# Reading a Binder Interface, One Mutation at a Time

The surface that matters here runs across several helices and the loops beside them. It is mixed ground: leucines and methionines offer greasy patches, arginines give positive charge, and a loop near one end carries acidic residues. The target is a tetratricopeptide repeat protein from unclassified Janthinobacterium, and the binder is a 91-residue minibinder. Repeats of this family are helix pairs that stack side by side and often serve as docking surfaces for other proteins.

Everything said below about structure and binding is computed; none of it has been observed in an experiment.

Target sequence: MIPLATEKMSKMQEIGRQARAEIAAGNPDAAQALLEKAWQLIPLPRAQCHDSVSLARGALRLMAFSGKPSLALRWISELENLPVSDLDPGPDFLQGVTYYELCDLRRAYEHFQRSFTMSKGRCFVDEDPKYLAFYREHAAKGK

Starting binder sequence: MRRRRRRRRTYEEKLEILIRFMKKFYRKFRDEFIELIERKKFEELIQMILGQFFLSENEESEEYKELRELLSEEDFLKDPKLKKELIEFLD

Structure prediction before any mutation:
Amino acid sequence: MIPLATEKMSKMQEIGRQARAEIAAGNPDAAQALLEKAWQLIPLPRAQCHDSVSLARGALRLMAFSGKPSLALRWISELENLPVSDLDPGPDFLQGVTYYELCDLRRAYEHFQRSFTMSKGRCFVDEDPKYLAFYREHAAKGK
Amino acid sequence: MRRRRRRRRTYEEKLEILIRFMKKFYRKFRDEFIELIERKKFEELIQMILGQFFLSENEESEEYKELRELLSEEDFLKDPKLKKELIEFLD
């Protein structure tokens, strides 16, 4: 895989600043539009660029916590087609967050369980404690 | 007058950058780091760490830029000592 060119990386960082500002201002749809512009900076085939997985993963995190978690579904879809490391528990953890915030608790549990199993629970380190509490409650019920 | 860019980082300086970031994420990724180091997948190791910062405020930091620059340091990434020194740090 190859890195994104320095000029394009600088543009992506500026777009990232703007997207974070839009989230802070309560404008998740505007943030998503900015992230789509950043996505267009990644050359095709995207699976051969180092930054494609990072952008999709970062966008997933931004949208999952944006107040409009349905926007995160777009980035979950992209990650399914990208070469995510088989050792990285992050994508399943963030899918768990996304579905939790969407109130799809069955899918939230399934993804948290995969991430937990992969990382021996370390995926919850430094995250909002409500997600680990949710996982443990459902695991205790046998589900 | 010393105004040189960081094109001349020593091996030890590059190692220190990588170790600093590994320390930051050790609690979360200890086993994953060990496995990637054992497989000598140092590009994948760096990419996993960079992915934690992407689109965050930390992405704009000089530390993030220094770490990302290691992806272009072929001699560093291929150095036969790197596996041993990273494993020794994790001990």

In the starting model, helix 1 of the binder places Arg27 and Lys28 by the target's acidic Asp126 and Glu127, and Asp31 and Glu32 by the target's Arg122. Helix 2 sits near the target's His50 and Ser85. The loop after it brings Phe54 and Leu55 to the target's helices, and helix 3 pairs Arg68 with the target's Asp51. Each design below changes the running best, which at first is this starting binder.

## 1. p.Leu36His

The p.Leu36His variant binds the target about equally, probably. The running best remains the starting binder. Position 36 is in helix 1, where the leucine rests against the target's Leu87. Histidine keeps that contact and adds a hydrogen bond to the target's Ser85, but binder Glu44 loses its own hydrogen bond to Ser85, and Gln47 no longer packs against His50. The gain and the losses may simply offset each other.

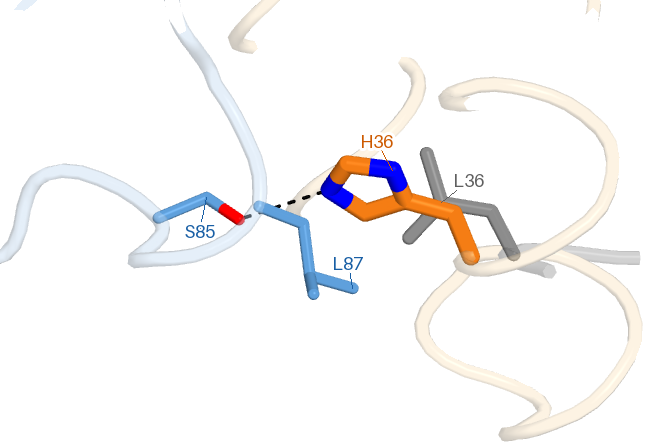
Close-up of p.Leu36His with target residues Ser85 and Leu87; the old side chain is gray, the new one orange and the target's residues blue. Only one of the repeated predictions is pictured each time, with dashes for its possible hydrogen bonds; the description keeps to bonds found in a majority of the models.

## 2. p.Leu55Gln

p.Leu55Gln likely makes a looser binder than the running best, so it is dropped. Leu55 sits in the loop between helices 2 and 3, nestled among the target's Leu35, Leu55, Gly58, Ala59 and Leu62. Glutamine contacts only the target's Arg61. Nearby, the backbone hydrogen bonds that binder residues 55 and 56 make to the target's Arg20 also disappear. A polar side chain is probably a poor substitute in such a greasy spot.

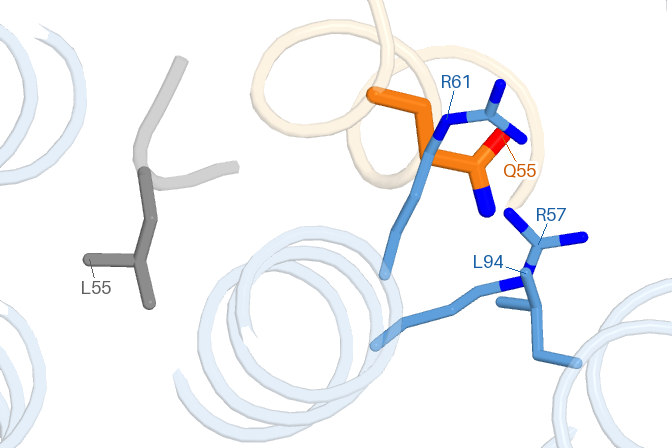
Close-up of p.Leu55Gln, with the old binder laid onto the new pose and target residues Arg57, Arg61 and Leu94 drawn.

## 3. p.Arg39Lys

Against the target, the p.Arg39Lys variant is predicted to perform on par with the running best, which stays in place. Arg39, in helix 1, lies against the target's Leu87. Lysine keeps the positive charge but settles on nothing in particular. The lost contact was probably contributing little.

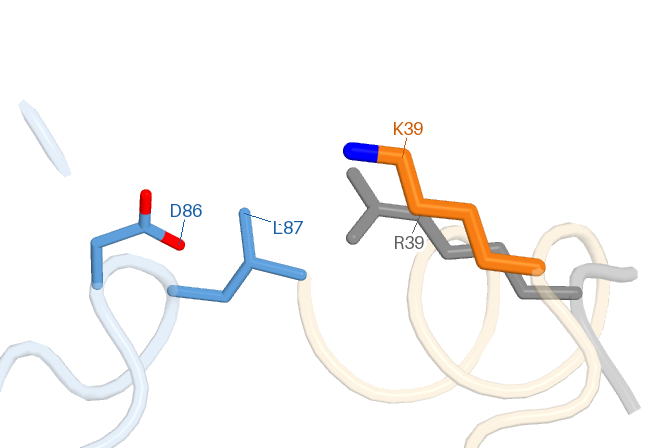
Close-up of p.Arg39Lys with target residues Asp86 and Leu87.

## 4. p.Leu71Glu

When p.Leu71Glu is introduced, the complex with the target is, by prediction, no different. The running best is unchanged. Leu71, in helix 3, only grazes the target's His50. Glutamate packs against that histidine and hydrogen-bonds to it, while binder Arg68 gives up its hydrogen bond to the backbone of the target's Leu4. One polar contact may be paying for the other.

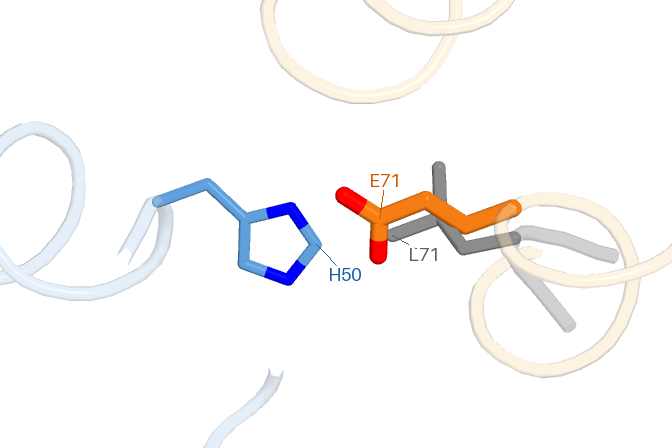
Close-up of p.Leu71Glu with target residue His50.

## 5. p.Phe54Ile

In the event of p.Phe54Ile, affinity for the target will probably decrease, and the mutation is not kept. Phe54 is a loop residue whose ring reaches the target's Met9, Met12, Ser54 and Leu55. Isoleucine touches only Ser54 and Gly58, and binder Gln47 loses its packing on His50. Isoleucine is just as greasy but smaller and not aromatic, so size or the ring itself may be what counts.

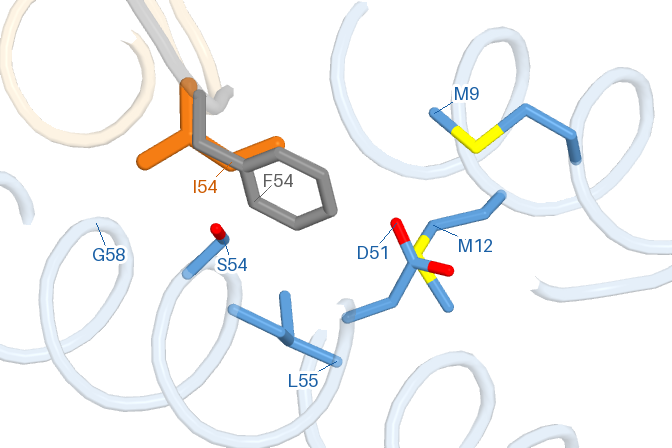
Close-up of p.Phe54Ile with target residues Met9, Met12, Asp51, Ser54, Leu55 and Gly58.

## 6. p.Phe54Gln

Flagging p.Phe54Gln: probably looser than the running best, which again stands. At the same loop position, glutamine keeps the target's Ser54 and Leu55 and adds Gly58, but misses Met9 and Met12. Binder Glu43 gains a hydrogen bond to the target's His50, while Leu55 of the binder loses the target's Leu62. Contact with the two methionines is missing in both replacements of Phe54, which may be the shared weakness.

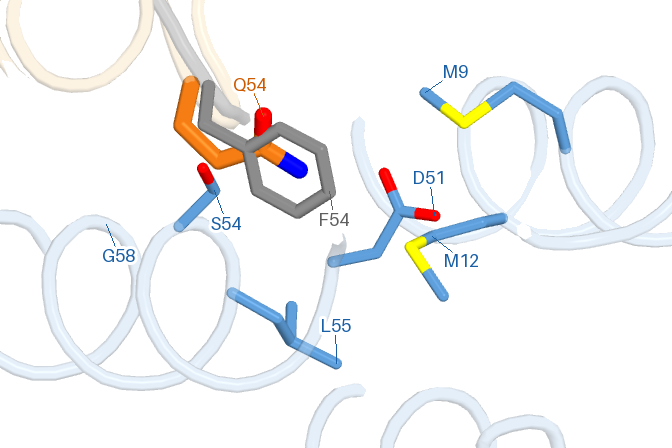
Close-up of p.Phe54Gln with target residues Met9, Met12, Asp51, Ser54, Leu55 and Gly58.

## 7. p.Gln47Met

The p.Gln47Met variant binds the target better, probably, and becomes the running best. Gln47, in helix 2, packs against the target's His50 and hydrogen-bonds to it. Methionine gives up the hydrogen bond, still covers His50 and reaches the target's Val53. Binder Leu55 loses its contact with the target's Leu62. The flexible, greasy side chain probably suits this patch more than the amide does.

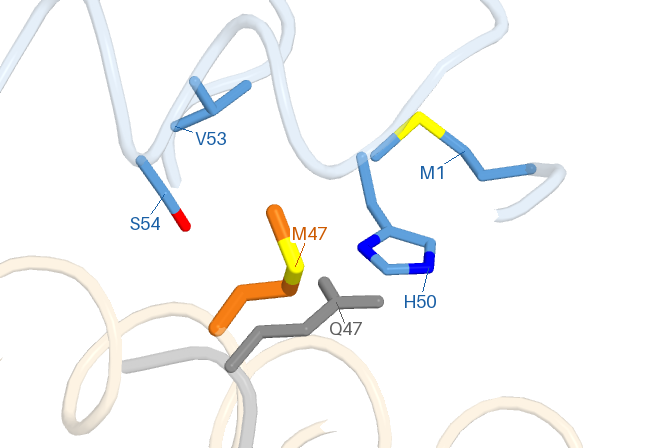
Close-up of p.Gln47Met with target residues Met1, His50, Val53 and Ser54.

## 8. p.Gln52Ile

p.Gln52Ile likely makes the binder, now carrying Met47, tighter than the running best. It is carried forward. Position 52, near the end of helix 2, scarcely meets the target's Arg57 with either side chain. Elsewhere, binder Phe29 gains the target's Cys123 and Phe54 trades Met9 for Gln13, but Met47 loses Val53, Lys28 loses a backbone hydrogen bond to Arg122, and its charge comes near that of Arg61. These contacts do not explain the gain.

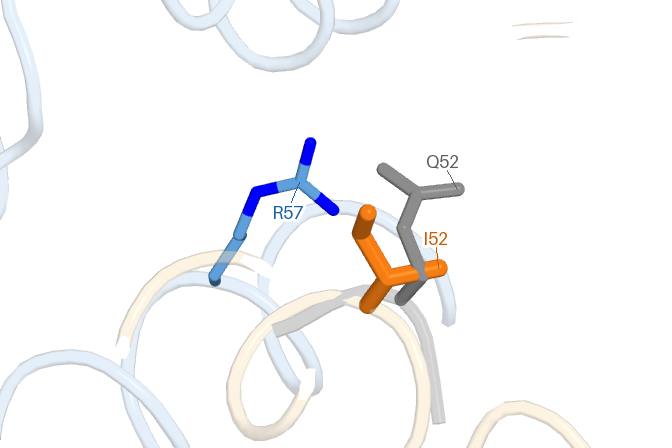
Close-up of p.Gln52Ile with target residue Arg57.

## 9. p.Lys65Asn

Against the target, the p.Lys65Asn variant is expected to perform better than the running best, and it takes over that role. Lys65, in helix 3, packs against the target's Ser10 and hydrogen-bonds to it. Asparagine hydrogen-bonds to the target's Gln13 instead. Around it, binder Ser61 gains packing on Gln13 and a hydrogen bond to Arg17, and the backbone of Glu59 gains one to Arg20, though Phe54 lets go of Gln13. A short, uncharged polar group may fit this polar corner better than a long charged one.

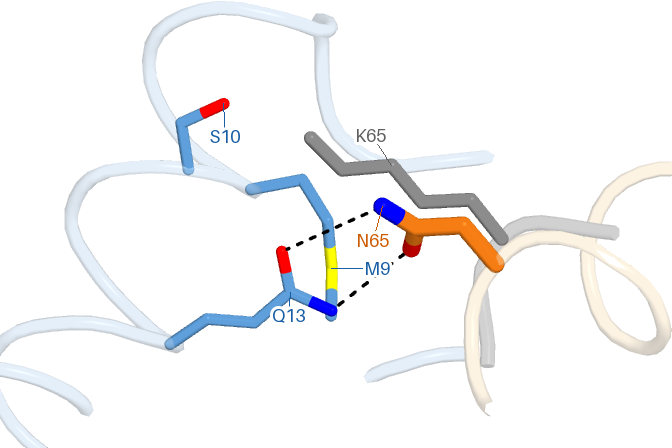
Close-up of p.Lys65Asn with target residues Met9, Ser10 and Gln13.

## 10. p.Glu32Ser

When p.Glu32Ser is introduced, the complex with the target is, by prediction, no different, so the running best holds. Glu32, in helix 1, now leans on the target's Pro89. Serine replaces that with a hydrogen bond to the backbone of the target's Leu87, and neighbouring Asp31 picks up packing on Lys120. The exchange looks roughly even.

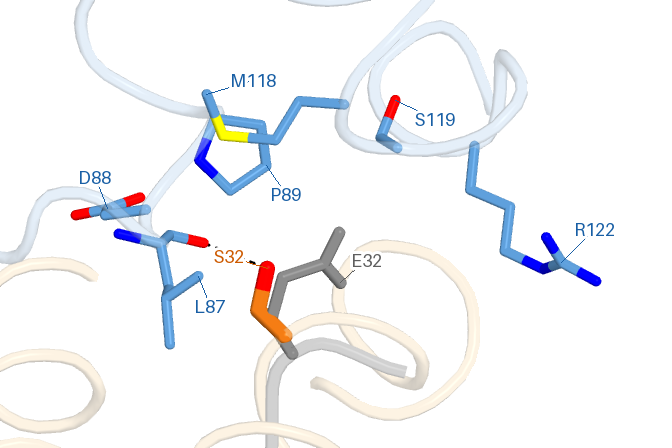
Close-up of p.Glu32Ser with target residues Leu87, Asp88, Pro89, Met118, Ser119 and Arg122.

## 11. p.Ser72Asn

In the event of p.Ser72Asn, affinity for the target will probably stay put, and the running best is kept. Ser72, in helix 3, has no lasting contact with the target. Asparagine merely brushes the target's Pro3. With so little contact before or after, little change is expected.

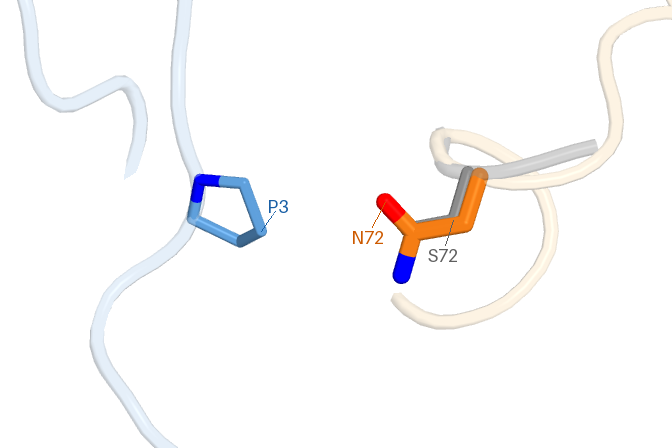
Close-up of p.Ser72Asn with target residue Pro3.

## 12. p.Ser61Asp

Flagging p.Ser61Asp: probably indistinguishable from the running best, which is retained. Ser61, at the start of helix 3, packs on the target's Gln13 and hydrogen-bonds to Arg17. Aspartate keeps the packing and turns the second contact into a salt bridge, but the backbone of Glu59 loses its hydrogen bond to the target's Arg20. That loss may cancel the benefit of the added charge pair.

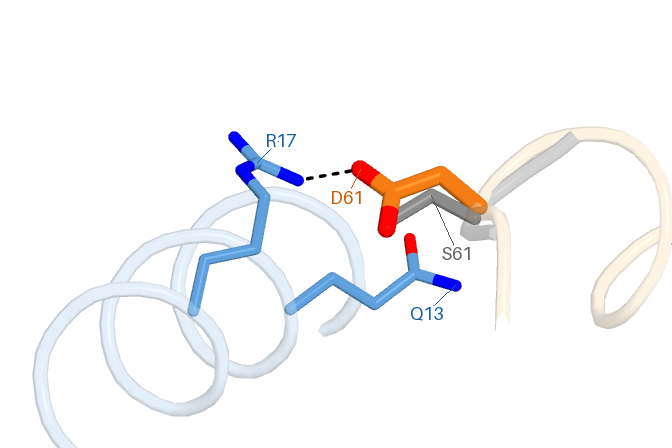
Close-up of p.Ser61Asp with target residues Gln13 and Arg17.

## 13. p.Asp31Val

The p.Asp31Val variant binds the target about equally, probably, and is not carried forward. Asp31, in helix 1, packs on the target's Arg122 and forms a salt bridge with it. Valine keeps the packing without the charge pair, and binder Met47 loses its contact with His50. The salt bridge may therefore be worth little here.

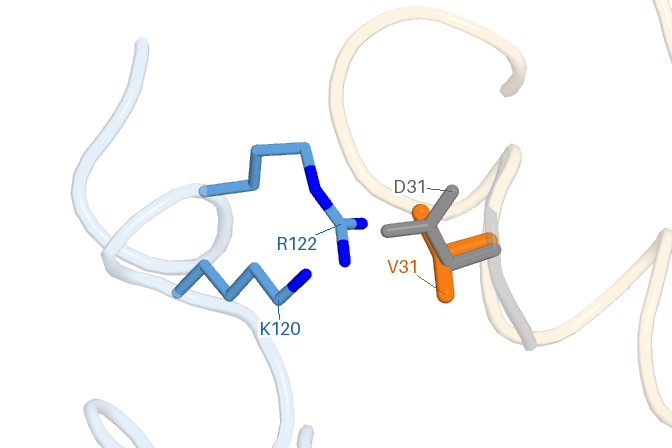
Close-up of p.Asp31Val with target residues Lys120 and Arg122.

## 14. p.Ser56Gly

p.Ser56Gly likely makes the binder neither tighter nor looser than the running best, which stays. Ser56, in the loop, meets the target through its backbone, with a hydrogen bond to Arg20. Glycine makes the same bond. Since the side chain plays no listed part, removing it probably costs little.

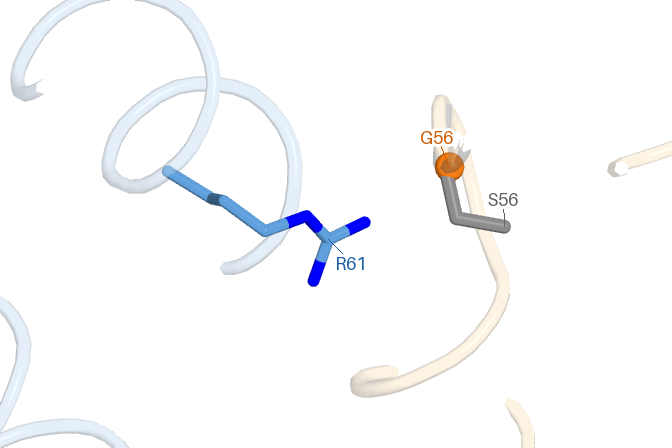
Close-up of p.Ser56Gly with target residue Arg61.

## 15. p.Glu44Trp

Against the target, the p.Glu44Trp variant is predicted to perform on par with the running best, which remains in place. Glu44, in helix 2, packs on the target's Ser85 and hydrogen-bonds to it. Tryptophan spreads over Pro83, Val84 and Ser85 but loses the hydrogen bond. Broader contact may only make up for the lost polar one.

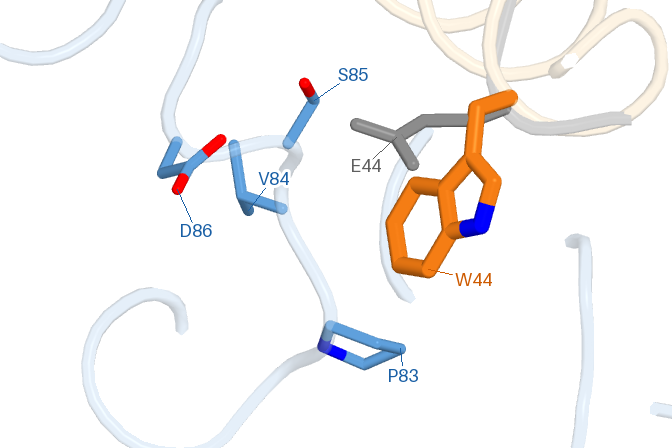
Close-up of p.Glu44Trp with target residues Pro83, Val84, Ser85 and Asp86.

## 16. p.Arg30Tyr

When p.Arg30Tyr is introduced, the complex with the target is, by prediction, no different, and the running best is kept. Arg30, in helix 1, packs on the target's Arg122 despite their like charges. Tyrosine relieves that repulsion but hardly meets Arg122. Binder Asp31 gains packing on Lys120, while Arg27 loses its packing on Val125. Relief and lost contact may balance.

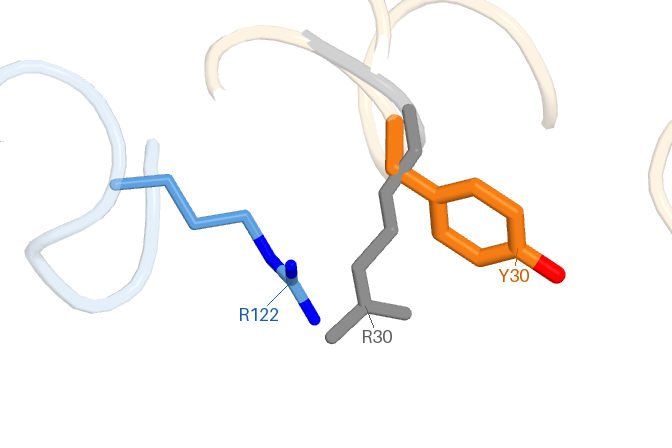
Close-up of p.Arg30Tyr with target residue Arg122.

## The overall best

The overall best is p.Gln47Met + p.Gln52Ile + p.Lys65Asn, predicted to bind far better than the starting binder.

Final binder sequence: MRRRRRRRRTYEEKLEILIRFMKKFYRKFRDEFIELIERKKFEELIMMILGIFFLSENEESEEYNELRELLSEEDFLKDPKLKKELIEFLD

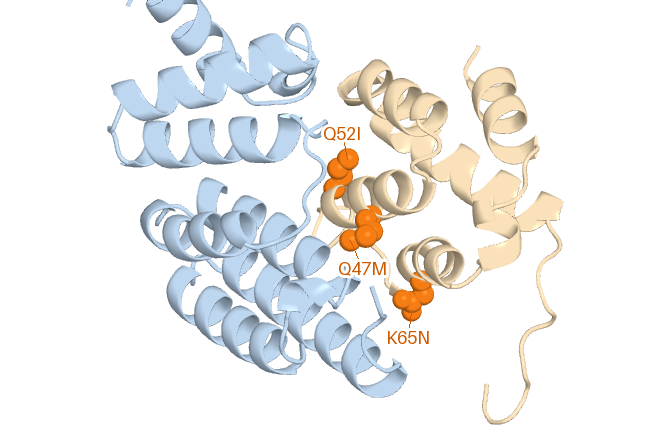
The whole final complex, with the target pale blue, the binder pale orange and the side chains that differ from the start as orange spheres.

## What this target wants from a binder

The predictions favor a loop that presents a large aromatic residue at position 54 and a greasy one at position 55. Phenylalanine outranks both isoleucine and glutamine at 54, and leucine outranks glutamine at 55. In helix 2, they favor methionine over glutamine at 47, against the target's His50, and isoleucine over glutamine at 52, for reasons the contacts leave open. In helix 3, they favor asparagine over lysine at 65, by the target's Gln13.

Other positions look forgiving. At 30, 31, 32, 36, 39, 44, 56, 61, 71 and 72, the single replacement tried at each leaves predicted binding about the same, even where a salt bridge or a hydrogen bond is won or lost. An extra polar contact is therefore no assurance of a gain.

Some partnerships persist in the final model but are never tested by mutation: binder Arg27 and Lys28 with the target's Asp126 and Glu127, and binder Arg68 with Asp51. Keeping them is sensible on charge grounds, though their worth is unknown. What the predictions advise against is shrinking the aromatic residue at 54, or placing a polar side chain at 54 or 55.